# A helical minibinder on the surface of TusD

The surface our binder covers is a largely hydrophobic patch, where a helix lies beside strands, with a polar, arginine-bearing rim at one end. It belongs to the sulfurtransferase TusD from Sodalis glossinidius.

Here is the target: MSLDYCLMVTGPAYGNQRASSALQFARALLECGHRLGTVFFYQDGVHNANRLSAPAGDEVDLVRAWHELAQQHQVALHVCAAAALRRGVTDALQASLLKRSGENLQPGFELSGLGSLVQAALGCDRFIQF

And here is our 69-residue starting binder: SNLSAGDEAELRKMWQRAMRKMEKEKSSGAQERVTQGFLRAIEAEENEDIVLAAIQLLIDKLKEIRDNQ

Backbone model:
Amino acid sequence: MSLDYCLMVTGPAYGNQRASSALQFARALLECGHRLGTVFFYQDGVHNANRLSAPAGDEVDLVRAWHELAQQHQVALHVCAAAALRRGVTDALQASLLKRSGENLQPGFELSGLGSLVQAALGCDRFIQF
Amino acid sequence: SNLSAGDEAELRKMWQRAMRKMEKEKSSGAQERVTQGFLRAIEAEENEDIVLAAIQLLIDKLKEIRDNQ
Repeated sequence: MSLDYCLMVTGPAYGNQRASSALQFARALLECGHRLGTVFFYQDGVHNANRLSAPAGDEVDLVRAWHELAQQHQVALHVCAAAALRRGVTDALQASLLKRSGENLQPGFELSGLGSLVQAALGCDRFIQF
Repeated sequence: SNLSAGDEAELRKMWQRAMRKMEKEKSSGAQERVTQGFLRAIEAEENEDIVLAAIQLLIDKLKEIRDNQ
């Protein structure tokens, strides 16, 4: 039986295992034939969308790995706009509106809101937080 | 993982207000209005731990309502 999943990630890309665990879970559920509609990034999880991250040469580039997952499986990667902006993660539009000098949102991610999270969680069979 | 006592009290007050409004009017239109009002309240909240707990309460409640219809 195939189930629809929505994940929420609150842990950063580096410094602990929460986000890497979420990515491993996402890959596993897809490999098992389930569906993943949305991964929503909140709190420190917004750092998973920062394309300026520079992992060590032998570390997994988790930010790029999320983008690749989204391309391969058509997963929506949503980032809470308020949480992202508080932490210096922004797209071109918000950077321009806030008169910041640049943007750093990784391709494949989109700034979004908590209403979108609620809709994604209600529209799925399993909602899991990391 | 656990909210402070002050944060729990704040969350409880926000939640009780929303639930009281929802119980007063049980139409689908009232449910949507209360949901949007609660989302606006938590979007104004700067304490992200309170927001995270509040969002989970809202999701759980809305799923409960759907499952009981």

The binder's third helix makes most of the contacts. Its L52 rests on target M8, T10, Y42 and Q129, while its I55, I59 and L62 follow the target helix from L114 to L122. At the rim, binder E48 pairs with target R86 and R87.

All structures here are computed, and each outcome is inferred from how a model scores the interface, with nothing measured. Every step applies its swaps to the running best.

## Step 1: E43L + E45N

We begin with E43L + E45N, which is predicted to impair binding. The new leucine settles against target L114, but binder L39 and I42 lose their packing there, and binder E48 loses its packing on target R86. Position 45 only grazes the target either way. The gain may not repay the losses, and we keep the start.

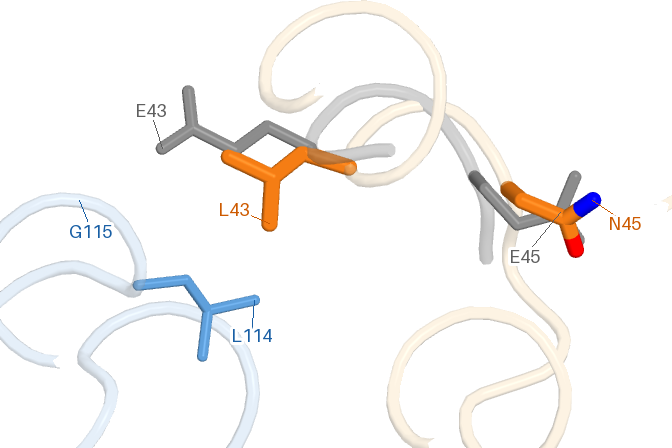
E43L + E45N beside target L114 and G115, with old side chains gray, new ones orange and target residues blue. These views use one predicted model apiece and draw its polar contacts as dashes; the description keeps to bonds found in a majority of the models.

## Step 2: L39E + I59L

L39E + I59L is far inferior by the score, so the start stays. Binder residue 39 leaves target L114 and G115 for V118 and a hydrogen bond to Q119, while residue 59 shifts from target V118 to L122. Binder E48 also loses its backbone hydrogen bond with target Q43. A charge on a greasy surface is a plausible cost, though either swap could be responsible.

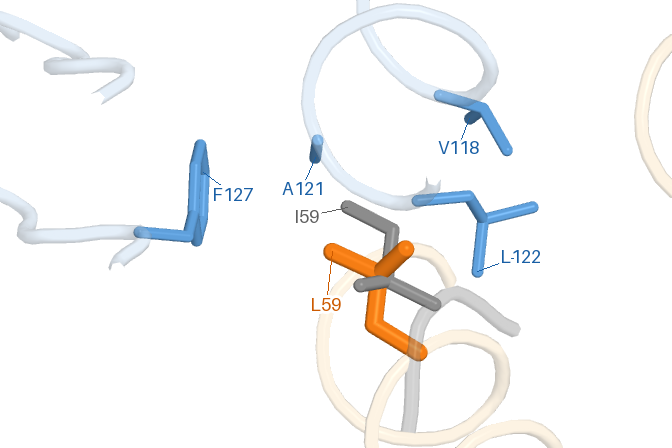
I59L with target V118, A121, L122 and F127.

## Step 3: E43D + I55V + Q56H + R66E

Together, E43D + I55V + Q56H + R66E are predicted to be neutral, and we leave them behind. Binder H56 lies against target M8 and F127 and hydrogen-bonds to Q129, but E66 gives up the arginine's bond to the target L122 backbone. The valine retains target L114 and L117, and the aspartate stays peripheral. Perhaps gain and loss cancel.

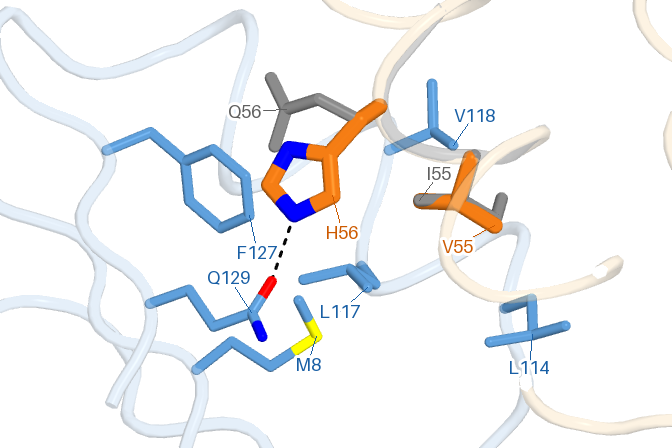
I55V + Q56H with target M8, L114, L117, V118, F127 and Q129.

## Step 4: L58Q + K63N

L58Q + K63N is computed to be strongly unfavorable and is dropped. Beforehand, binder L58 brushes target V118, and binder K63 leans on target L122. Afterward, the binder cannot be placed reliably, so we have no new contacts to read. Making the leucine polar might disturb the binder's own core, but that is conjecture.

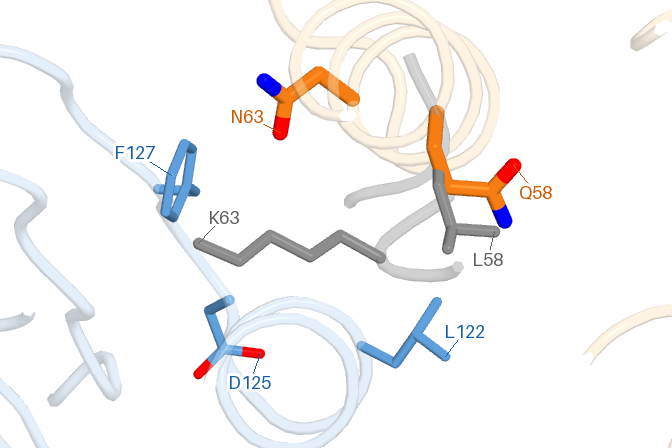
L58Q + K63N near target L122, D125 and F127, with the old binder laid onto the new pose.

## Step 5: E48T + D49S + L52I + R66I

Next comes E48T + D49S + L52I + R66I, predicted to be deleterious. Binder position 48 loses its salt bridges to target R86 and R87, position 49 its hydrogen bond to target Q43, and position 52 its hold on target M8 and Y42. The isoleucine at 66 trades a hydrogen bond for packing. Binder E45 and E46 pick up rim contacts, apparently too little compensation, and the start remains.

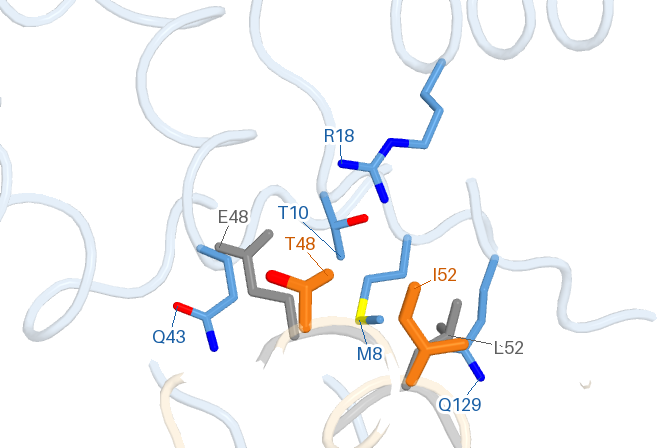
E48T + L52I with target M8, T10, R18, Q43 and Q129, the old binder overlaid on the new pose.

## Step 6: E25A + A53K + K61E

E25A + A53K + K61E is predicted to improve binding and becomes the running best. Yet none of these binder positions touches the target consistently, before or after. The contacts do not explain the result, though an effect on the binder's fold or charge distribution is possible.

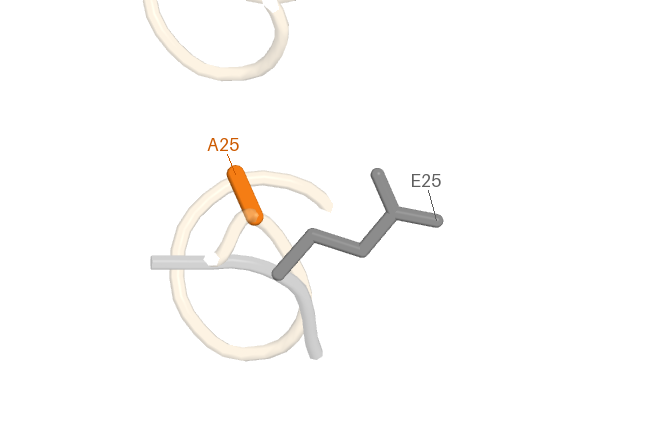
E25A, with no target residue near enough to draw.

## Step 7: I42L + E43D

With I42L + E43D, the design is slightly superior by the score, and we carry both forward. Curiously, both positions loosen their contact with target L114, and position 43 loses the hydrogen bond it makes to that backbone in the running best. Nothing in these contacts accounts for the small gain.

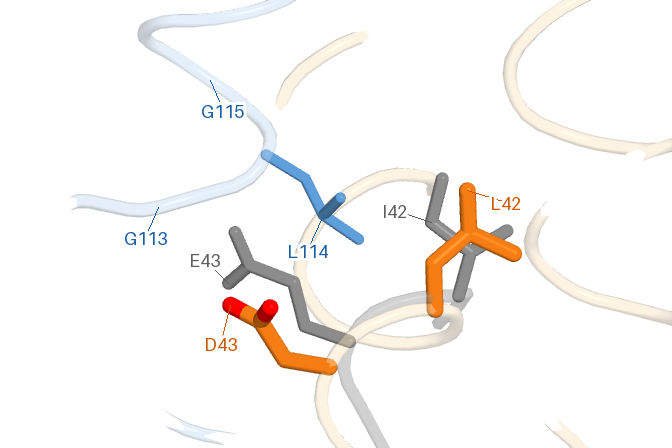
I42L + E43D beside target G113, L114 and G115.

## Step 8: E45Y + D49Q + V51F + I59W

E45Y + D49Q + V51F + I59W is predicted to be very harmful, and we discard it. In the running best, binder D49 bonds to target Q43, binder V51 meets target Y42, and binder I59 nestles among target V118, A121 and F127. The variant has no trustworthy placement. Every swap adds bulk, which suggests crowding without singling out a culprit.

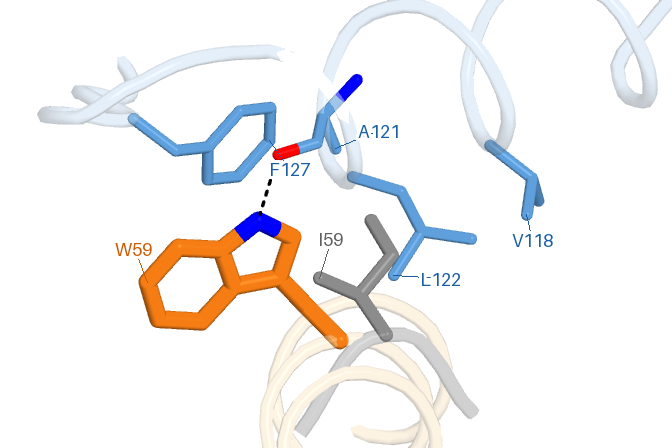
I59W with target V118, A121, L122 and F127.

## Step 9: I59W + K63M

For I59W + K63M, the computed effect is strongly unfavorable, so the running best stands. The tryptophan reaches target C124 but loses V118, and the methionine lets go of target L122. Farther off, binder E48 loses its backbone bond with target Q43. An oversized ring may be displacing the helix, although the swap at 63 could share the blame.

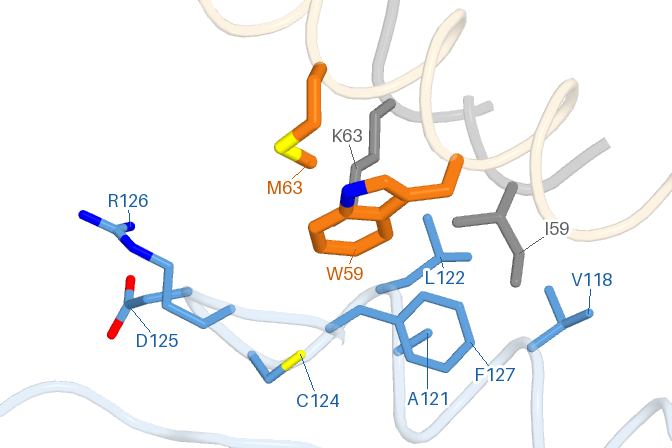
I59W + K63M with target V118, A121, L122, C124 and F127.

## Step 10: I55F + R66M

I55F + R66M is predicted to impair binding severely, and neither swap is kept. The phenylalanine extends to target M8 and F127, while binder I59 loses that same F127 and binder L52 loses target T10. The ring may be elbowing its neighbors aside. Methionine, meanwhile, touches target L122 but cannot reproduce the arginine's hydrogen bond.

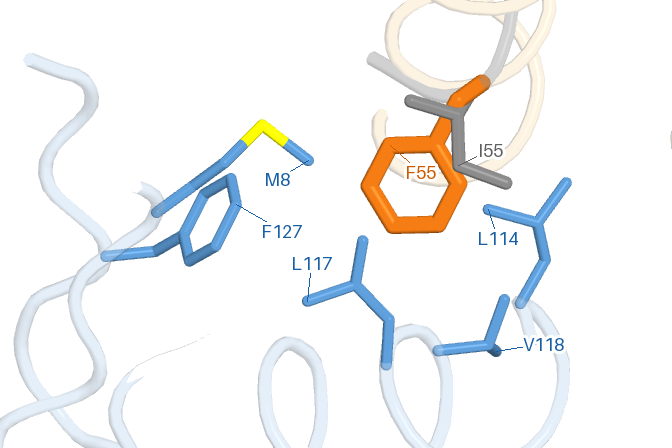
I55F among target M8, L114, L117, V118 and F127.

## Step 11: L39I + V51A

L39I + V51A is predicted to be mildly beneficial and joins the running best. Where the leucine contacts only target L114, isoleucine also covers G115 and V118, and binder D43 gains a hydrogen bond to the target L114 backbone. The alanine mostly withdraws from target Y42. A snugger fit of the binder's second helix may outweigh that loss.

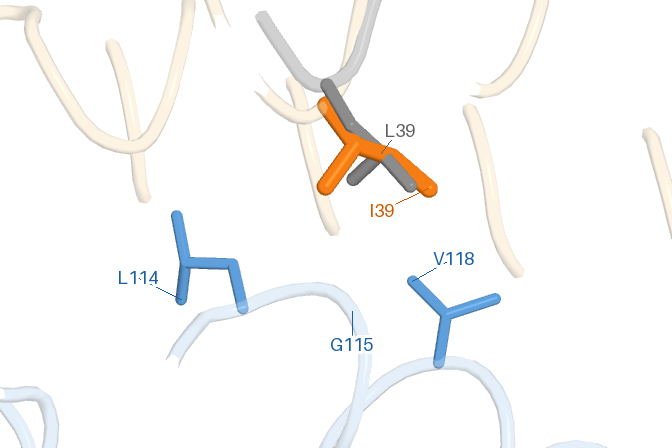
L39I with target L114, G115 and V118.

## Step 12: Q56H + D67A

By the score, Q56H + D67A makes little difference, so we do not adopt it. Histidine preserves the hydrogen bond to target Q129 and adds packing against M8 and F127, while binder position 67 stays off the interface. Binder R66, however, loses its bond to the target L122 backbone, possibly offsetting the gain.

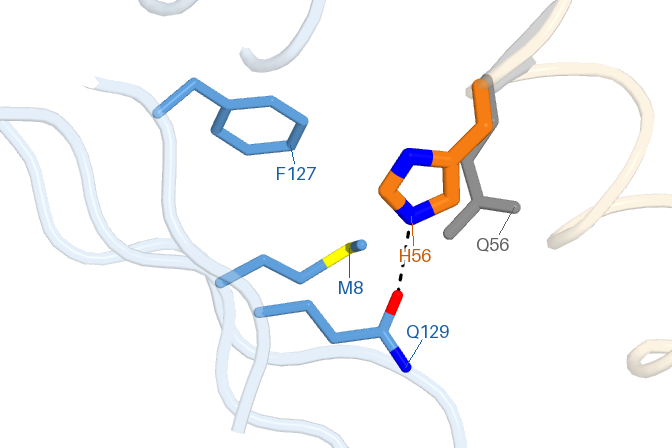
Q56H with target M8, F127 and Q129.

## Step 13: M14A + E45H + I55V

M14A + E45H + I55V is inferior by the score and is set aside. The shorter valine retains target L117 but loses L114 and V118, while binder position 45 keeps its backbone bond with target R86. Lost packing may matter, but valine is tolerated in step 3, so the cost could also lie with M14A, away from the interface, or with E45H.

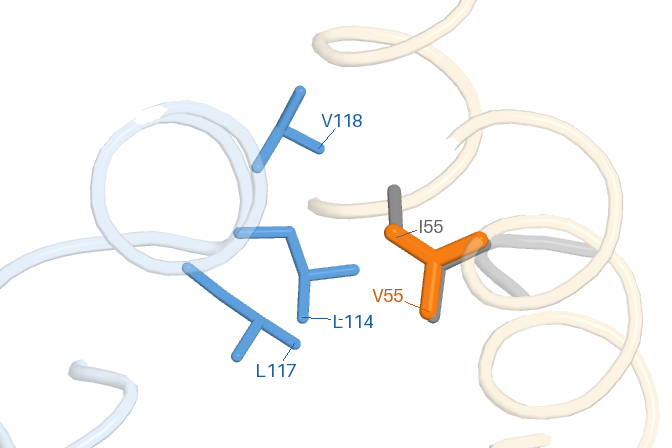
I55V with target L114, L117 and V118.

## Step 14: G6A + A18F + I55V + Q56H

G6A + A18F + I55V + Q56H is predicted to be slightly helpful, and all are carried forward. Valine again touches only target L117, while histidine adds target M8 and F127 and keeps the bond to Q129. Binder I39 loses target V118. Histidine may compensate for its smaller neighbor, which would also fit step 3. Binder A6 and F18 make no lasting target contact but could act through the fold, so no single swap earns the credit.

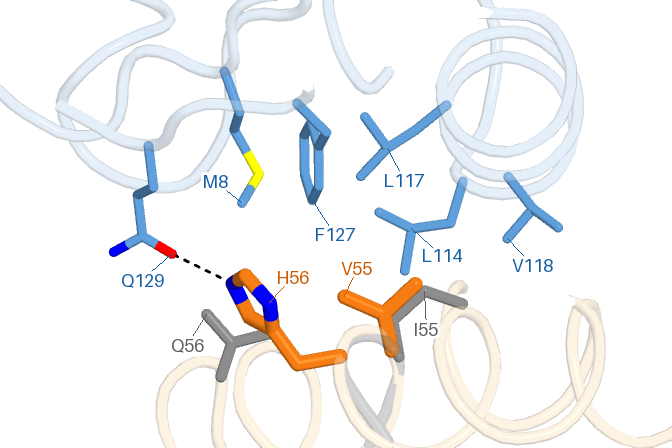
I55V + Q56H amid target M8, L114, L117, V118, F127 and Q129.

## What TusD wants from a binder

The overall best is the design from step 14, far superior to the start by the score and with a confidently predicted interface. It carries G6A + A18F + E25A + L39I + I42L + E43D + V51A + A53K + I55V + Q56H + K61E.

Here is its sequence: SNLSAADEAELRKMWQRFMRKMEKAKSSGAQERVTQGFIRALDAEENEDIALKAVHLLIDELKEIRDNQ

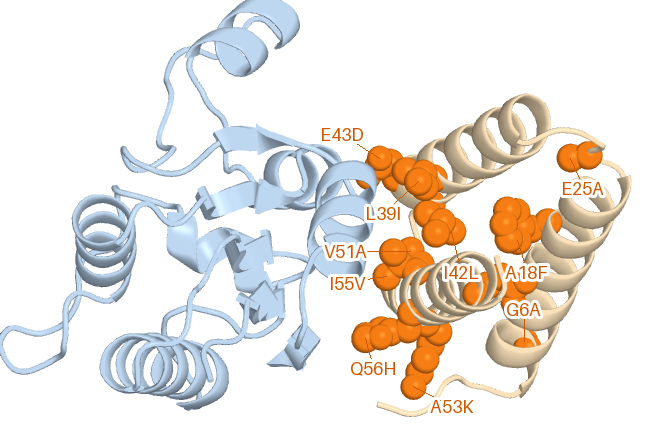
The whole final complex, with the target pale blue, the binder pale orange and side chains that differ from the start as orange spheres.

The predictions favor moderately sized aliphatic side chains across the hydrophobic patch. Binder I39 covers target L114 and G115, and binder L52 sits on target M8 and Y42. Binder I59 fits among target V118, A121 and F127, with L62 and K63 continuing the helix against target L122. Over target L117, binder position 55 takes isoleucine, or valine in designs that also have H56.

Around that patch, the favored designs keep polar anchors. Binder E48 pairs with target R86 and R87, binder D49 and H56 bond to target Q43 and Q129, and binder D43 and R66 reach the target backbone at L114 and L122.

Because the swaps come in groups, the cautions are inferences. The predictions disfavor designs with large aromatics at binder positions 55 or 59, a charge at 39, a polar residue at 58, a replacement for K63, or the loss of the acidic pair at 48 and 49.